The target is a DUF4878 domain-containing protein from an unclassified Chryseobacterium.

Target sequence: MSCQKKENNSNNEPLIAVIKLNSAEEIKNFKEALNYLDVDKVYSKYSKPLGITPEEYWKELVNTSYQFSRDKKFTNVFKYYDYNIITEKKDENECLINFIPYKNGLKSVTYTLNFKDGKWKIINIDYMP

Starting nanobody (VHH), numbered sequentially along the chain: QVKLQQSGGGLVQPGGSLRLSCAASESLLGLTLDGWYRQAPGNQRELVATINFLGSTTYADSVKGRFTISRDNAKNTVYLQMNNLEPGDTAVYYCNLINVDLELIIREYWGQGTQVTVSS

The two are predicted to dock like this:
């Protein structure tokens, strides 16, 4: 499976998974968000030093991020038109989606997705200065 | 750039009390775990108490019921209330702050250390 299914297909399933994850997080529909997120792979590195589960960390990160969005820039709330979106294939079952901002003050973010069991899931989120 | 400033140590008689303070120079975004560690001469540093961003606490068995960790978010300050002190509590006490910011950067900060001496 590639990041892009076909040249003549306007849908990008990995990009759609990212969009749906962010939409579900915005309304705190964590059950829906888990369809697009491998929470253990993404967040276990960060939850362990805090002594909590990856899911506990993730839920509090989402709550904290959207609380600060009214006052400050946030990683989980973005407008897609602010970004140049570049897909990068790592192998048949893994791709990166790079969000590269047009504006100063926004950070790049890269989603790593893995294709397994007929769907793409986010397995890593990386912010670049 | 964030600095942890400790205060409140000193010399105390057995059975006495001290309150340690650890003030962060600025508020941190993201999620945190605050802790107190201690190190006596010739020993490894050991964990004493932690408090996470939800207010949940942990304590070493040796200090349970005598020590209380707390946090004042408005002052960016964590406290260790030490009651019924024993000579075995004599050590340099260090505060620790682990922060994971909103961009998933893990940072760890240590205070400068505060001597606590319980004279027998």
């Amino acid at each position: 499976m590639s990041c892009q299914k076909k040249e003549n297909n306007s849908n990008n399933e990995p990009l759609i998974a990212v969009i749906k994850l962010n939409s579900a997080e915005e309304i705190k529909n964590f059950k829906e968000a888990l369809n697009y997120l491998d929470v253990d792979k993404v967040y276990s590195k960060y939850s362990k030093p805090l002594g909590i589960t990856p899911e506990e960390y993730w839920k509090e990160l989402v709550n904290t991020s959207y609380q600060f969005s009214r006052d400050k820039k946030f990683t989980n709330v973005f407008k897609y038109y602010d970004y140049n979106i570049i897909t990068e294939k790592k192998d048949e079952n893994e791709c990166l989606i790079n969000f590269i901002p047009y504006k100063n003050g926004l950070k790049s973010v890269t989603y790593t997705l893995n294709f397994k069991d007929g769907k793409w899931k986010i397995i890593n989120i990386d912010y670049m200065p | 750039q964030v600095k942890l400033q400790q205060s409140g140590g000193g010399l105390v008689q057995p059975g006495g009390s001290l309150r340690l303070s650890c003030a962060a120079s600025e508020s941190l975004l993201g999620l945190t775990l605050d802790g107190w560690y201690r190190q006596a001469p010739g020993n490894q540093r050991e964990l004493v108490a932690t408090i996470n961003f939800l207010g949940s606490t942990t304590y070493a068995d040796s200090v349970k019921g005598r020590f209380t960790i707390s946090r004042d978010n408005a002052k960016n300050t964590v406290y260790l209330q030490m009651n019924n002190l024993e000579p075995g509590d004599t050590a340099v006490y260090y505060c620790n702050l682990i922060n994971v910011d909103l961009e998933l950067i893990i940072r760890e900060y240590w205070g400068q250390g505060t001597q606590v001496t319980v004279s027998s």

The structures and outcomes here are all computed rather than measured, so read every effect on binding as a prediction.

L33W is predicted to make the nanobody bind the target far worse than the starting design, our first incumbent. Leu33, in CDR1, rests against the target's Leu50, but with tryptophan there the binder has no reliably modeled placement. The indole may be too broad and rigid for a site that accepts an aliphatic chain. Leucine stays.

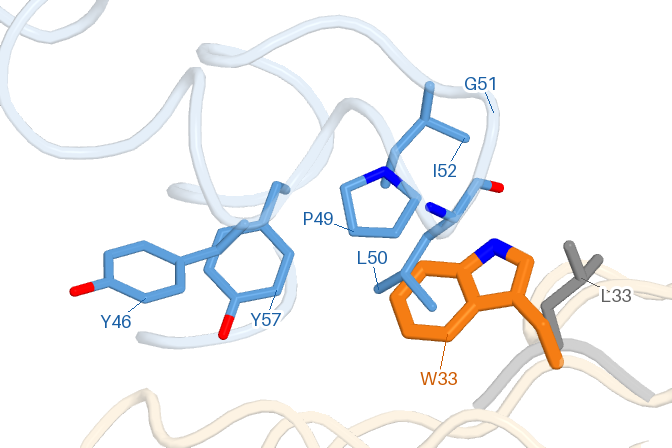
L33W laid onto the earlier design's pose, with the old side chain gray, the new one orange and target residues, including Pro49, Leu50 and Ile52, blue. In every panel, a dashed line is a polar contact in that particular model; the description keeps to bonds found in a majority of the models.

The binder with I106W should, by prediction, bind the target much less avidly than the incumbent. Ile106, in CDR3, lies against the target's Tyr46, and the tryptophan design yields no convincing complex. An aromatic ring can be a good partner for tyrosine, but only with room to find the proper angle, and I suspect this site is better shaped for a compact hydrophobe.

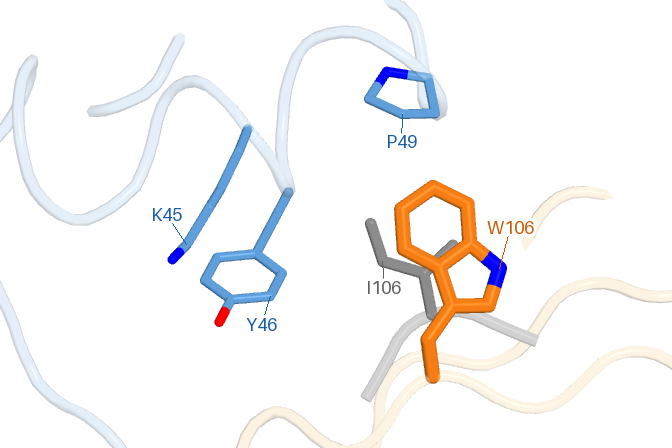
I106W beside target residues Lys45, Tyr46 and Pro49.

For the E103P variant, we'd expect binding to be weaker than the incumbent's. Glu103, in CDR3, contacts the target's Tyr127 and forms a salt bridge with its Lys107. Proline keeps Tyr127 and trades Lys107 for the target's Pro129. The effects spread: the binder's Gly30 gains a backbone-to-backbone hydrogen bond with target Phe68, and its Leu31 picks up target Leu50 and Phe68, while its Leu104 loses target Tyr43 and Tyr57. Proline's constrained backbone may shift the neighboring leucine, at a cost the CDR1 gains don't repay.

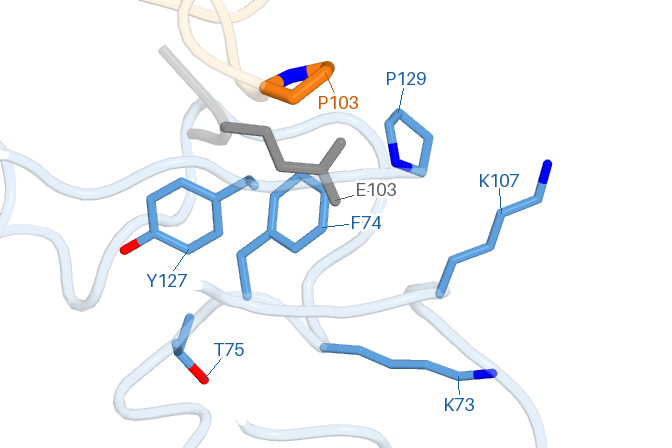
E103P with target residues including Phe74, Lys107, Tyr127 and Pro129.

Variant L104N behaves in the model as a severely compromised binder next to the incumbent. Leu104, in CDR3, nestles among the target's Tyr43, Tyr46, Tyr57 and Tyr127, whereas the asparagine design cannot be placed with any confidence. The side chains are similar in shape, which points to polarity: an amide is costly to strip of water and would make a poor substitute for hydrocarbon against these rings.

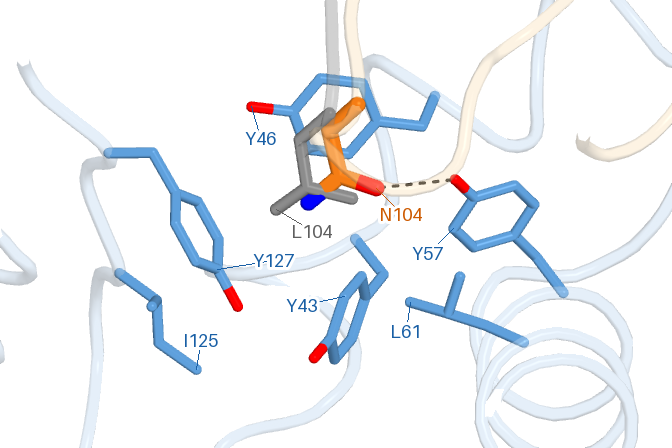
L104N among target residues including Tyr43, Tyr46, Tyr57 and Tyr127.

Relative to the incumbent, L33K is predicted to bind better. The binder's Lys33 preserves leucine's contact with target Leu50 and adds a hydrogen bond to the backbone of target Pro49. Lysine can do both jobs, since its methylenes offer a slim nonpolar surface and its terminal amine can donate to a carbonyl. That combination plausibly explains the gain, and L33K becomes the incumbent.

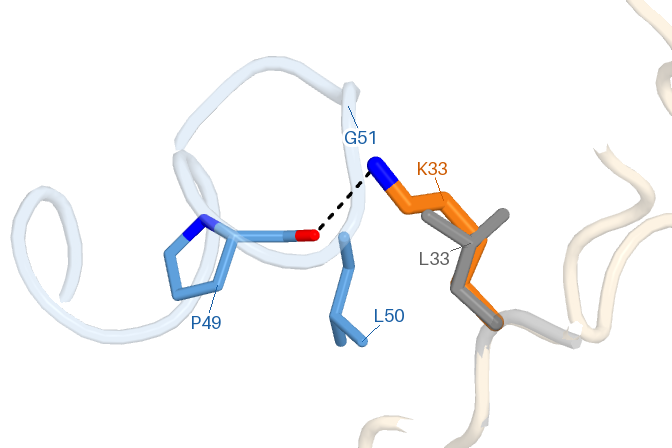
L33K beside target residues Pro49, Leu50 and Gly51.

Adding I106E makes the computed binding far worse than the new incumbent's. The binder's Ile106 leans on target Tyr46, while glutamate leaves that ring and touches target Pro49 instead. Taken with the tryptophan result, this suggests that the position needs a modestly sized nonpolar group against the tyrosine. Isoleucine is retained.

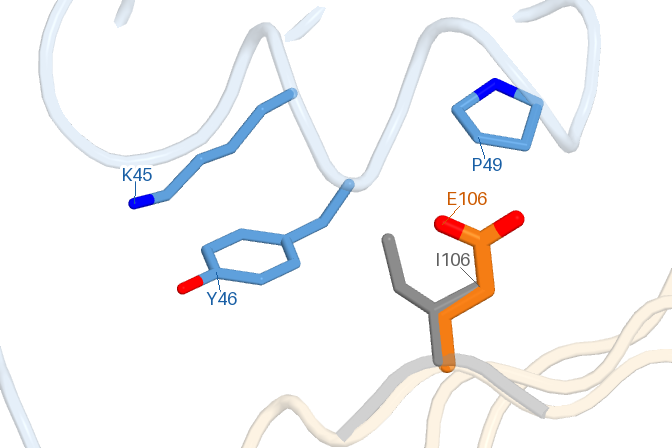
I106E near target residues Lys45, Tyr46 and Pro49.

The binder with T32I is expected to bind much less avidly than the incumbent. Thr32, in CDR1, only grazes the target's Leu50, yet isoleucine leaves the complex without a dependable arrangement. So faint a contact doesn't explain the loss. Both residues are beta-branched, so perhaps the loop's own shape depends on threonine's hydroxyl or smaller size.

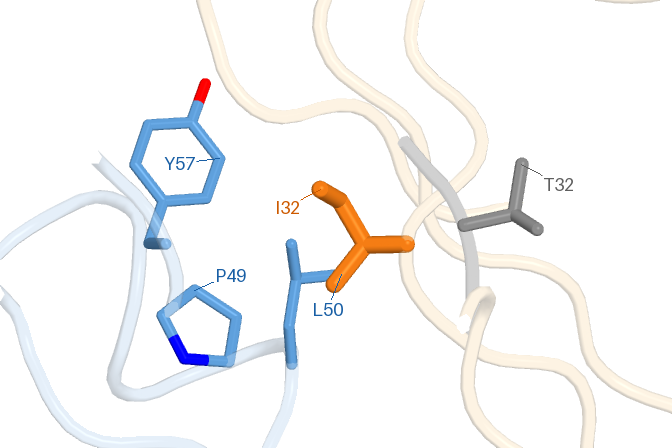
T32I laid onto the earlier design's pose, with target residues Pro49, Leu50 and Tyr57.

For the D101F variant, we'd expect far weaker binding than the incumbent's. Asp101, in CDR3, makes only glancing contact with the target's Tyr57, and the phenylalanine design finds no credible bound position. Again the contacts offer little explanation. Aspartate often stabilizes turns by hydrogen bonding to nearby backbone, which a phenyl ring cannot do, though that role is conjecture here.

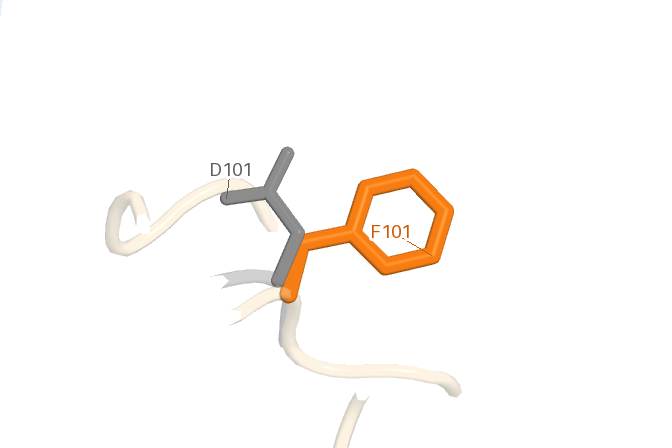
D101F, with no target residue close enough to be drawn.

Variant K33P is modeled as a badly compromised binder compared with the incumbent. The binder's Lys33 lies along target Leu50 and hydrogen bonds to the backbone of target Pro49; with proline, no trustworthy complex emerges. Proline has neither the reach nor the donor for that bond, and its ring may also distort CDR1. Lysine stays.

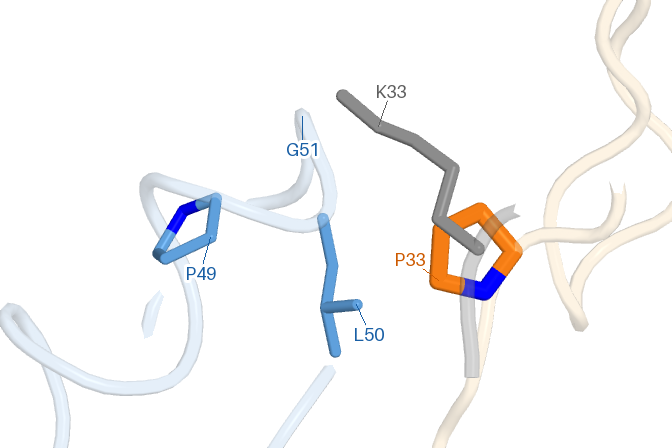
K33P next to target residues Pro49, Leu50 and Gly51.

Relative to the incumbent, L104W is predicted to bind worse. Tryptophan keeps the binder's contacts with target Tyr43, Tyr46 and Tyr127, gives up Tyr57, and extends to the target's Leu61 and Ile125. The penalty is milder than with asparagine, consistent with a pocket that favors nonpolar groups but fits leucine's shape better. Reaching new residues does not in itself improve a design.

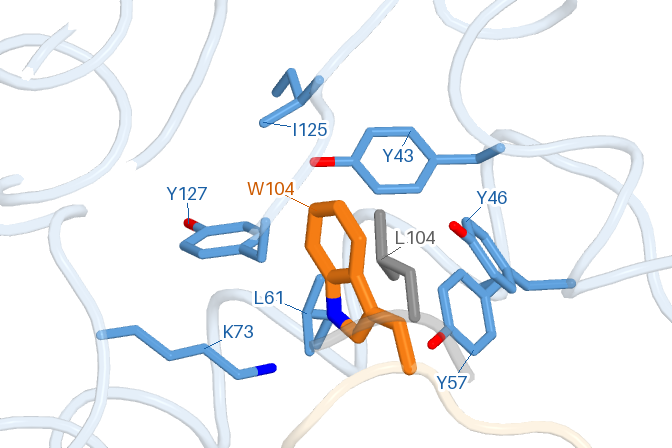
L104W with target residues including Tyr43, Tyr46, Tyr57, Leu61, Ile125 and Tyr127.

L54I leaves predicted binding about the same as the incumbent's. Leu54, in CDR2, just brushes the target's Ile52 and Glu60, and isoleucine settles more firmly against Ile52. Moving the branch point preserves size and hydrophobicity, and this lightly engaged position seems indifferent to the distinction. The substitution is not carried forward.

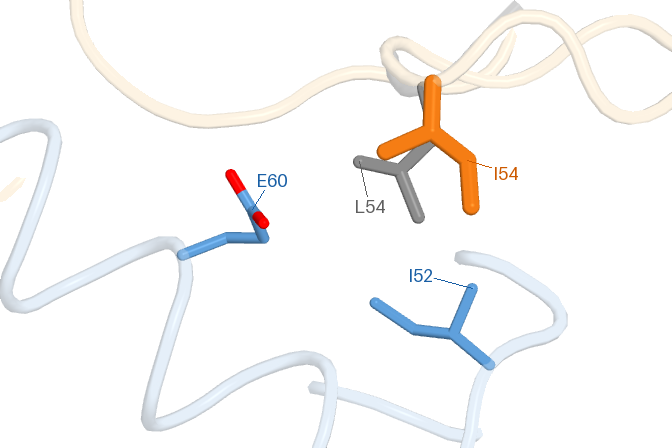
L54I beside target residues Ile52 and Glu60.

The binder with L104V should, on the model's evidence, bind far less avidly than the incumbent. Valine still touches target Tyr46 and Tyr127 but loses Tyr43 and Tyr57, and a new contact between the binder's Leu31 and target Leu50 doesn't compensate. Hydrophobicity alone appears insufficient: one carbon shorter than leucine, valine probably cannot span the pocket.

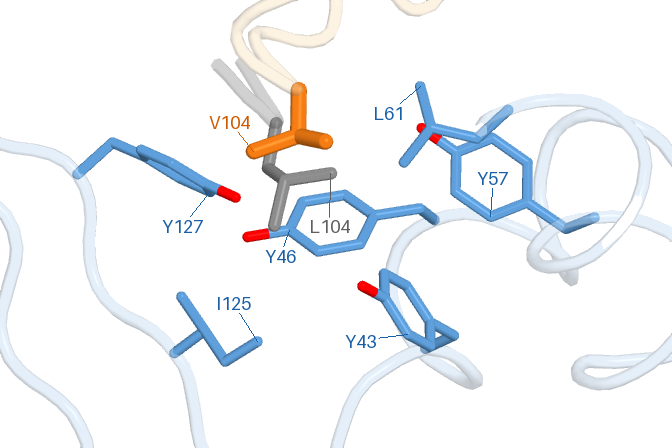
L104V among target residues including Tyr43, Tyr46, Tyr57 and Tyr127.

For the V100Y variant, we'd expect binding to be much weaker than the incumbent's. Val100, in CDR3, is tucked against the target's Tyr46, Leu50 and Tyr57, and the tyrosine design has no well-defined docking. The likely reading is a small nonpolar recess, already filled by valine, with no room for a phenol ring.

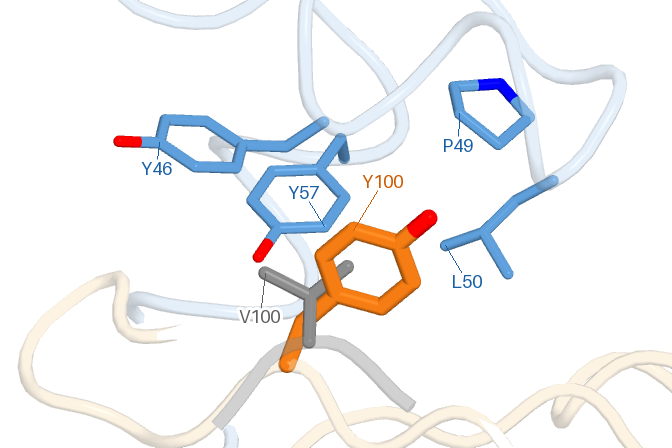
V100Y with target residues Tyr46, Pro49, Leu50 and Tyr57.

Variant F53V behaves in the model as an improved binder over the incumbent. Phe53, in CDR2, contacts the target's Leu50, Ile52 and Glu60 in the incumbent, and valine keeps only Glu60. Its neighbors gain, however: the binder's Asn52 now hydrogen bonds to the backbone of target Gly51, and both Asn52 and the binder's Leu54 sit against target Ile52. Removing the ring may let the loop approach more closely. F53V joins L33K in the incumbent.

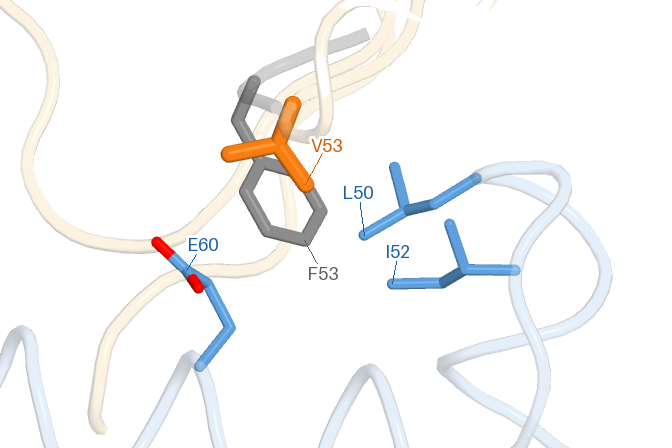
F53V beside target residues Leu50, Ile52 and Glu60.

Relative to this incumbent, E108D is predicted to bind about the same. Neither glutamate nor aspartate at this CDR3 position makes lasting contact with the target. Shortening the side chain while keeping its charge presumably changes little that the target can sense, and Glu108 remains in the binder.

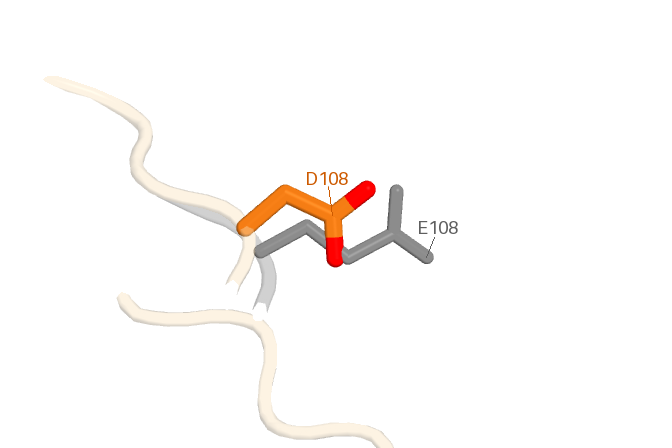
E108D, with no target residue near enough to be shown.

E103I makes no appreciable difference to computed binding against the incumbent. Isoleucine surrenders the binder's salt bridge with target Lys107, keeps Tyr127, and adds the target's Leu106 and Pro129. Either nonpolar contact repays the lost ion pair, or the pair contributes little. This supports the idea that proline's trouble here lies in the backbone, although the backgrounds differ. The incumbent keeps glutamate.

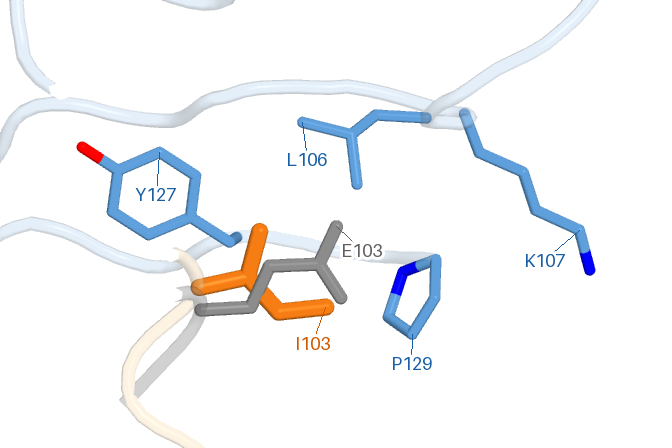
E103I with target residues Leu106, Lys107, Tyr127 and Pro129.

The binder with V100K is expected to bind far less avidly than the incumbent. Where the binder's Val100 fits against target Tyr46, Leu50 and Tyr57, lysine gives no reliable complex. It would bring both length and a charge into what looks like a tight nonpolar recess, unlike binder position 33, where its amine finds a backbone partner. Valine stays.

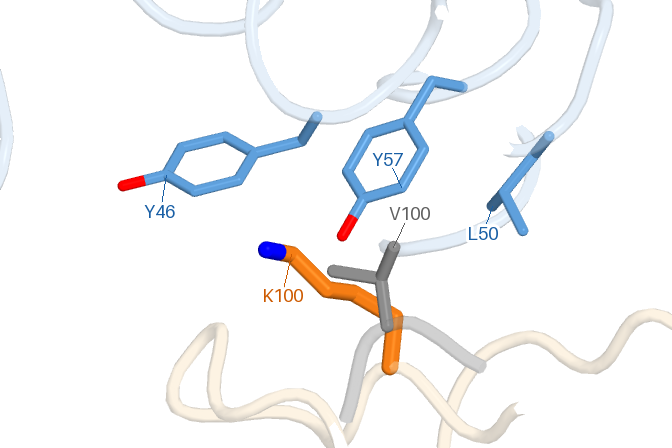
V100K near target residues Tyr46, Leu50 and Tyr57.

The best design overall is L33K+F53V, predicted to bind far better than the starting nanobody, with moderate confidence in its modeled interface.

Final sequence: QVKLQQSGGGLVQPGGSLRLSCAASESLLGLTKDGWYRQAPGNQRELVATINVLGSTTYADSVKGRFTISRDNAKNTVYLQMNNLEPGDTAVYYCNLINVDLELIIREYWGQGTQVTVSS

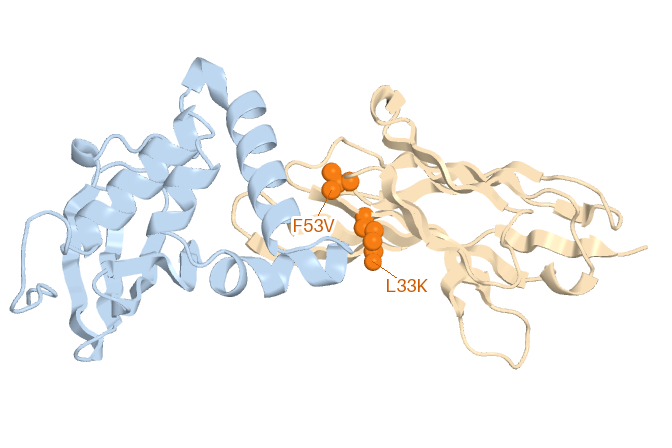
The whole final complex, with the target pale blue, the binder pale orange and the side chains of L33K+F53V as orange spheres.

What the predictions favor against this target is, first, closely fitted aliphatic side chains in CDR3: Val100 against target Tyr46, Leu50 and Tyr57, Leu104 against target Tyr46, Tyr57 and Tyr127, and Ile106 against target Tyr46. Every replacement tried at these positions lowers predicted binding, so avoid large aromatics or charge at 100 and 106, and polar, shorter or bulkier residues at 104.

Around that core, they favor hydrogen bonds to the target's backbone at Pro49 and Gly51, supplied by the binder's long, flexible Lys33 and by its Asn52, with a small hydrophobe at 53 apparently letting CDR2 close in. The binder's Leu29, Leu31, Ile98 and Leu102 also contact the target in the final model, but their importance is untested.

The models allow some latitude at binder positions 54, 103 and 108, and the salt bridge to target Lys107 appears replaceable. They disfavor proline at 33 or 103, tryptophan at 33, and larger hydrophobes in place of the binder's Thr32 and Asp101, small polar residues that seem worth keeping even though they scarcely meet the target.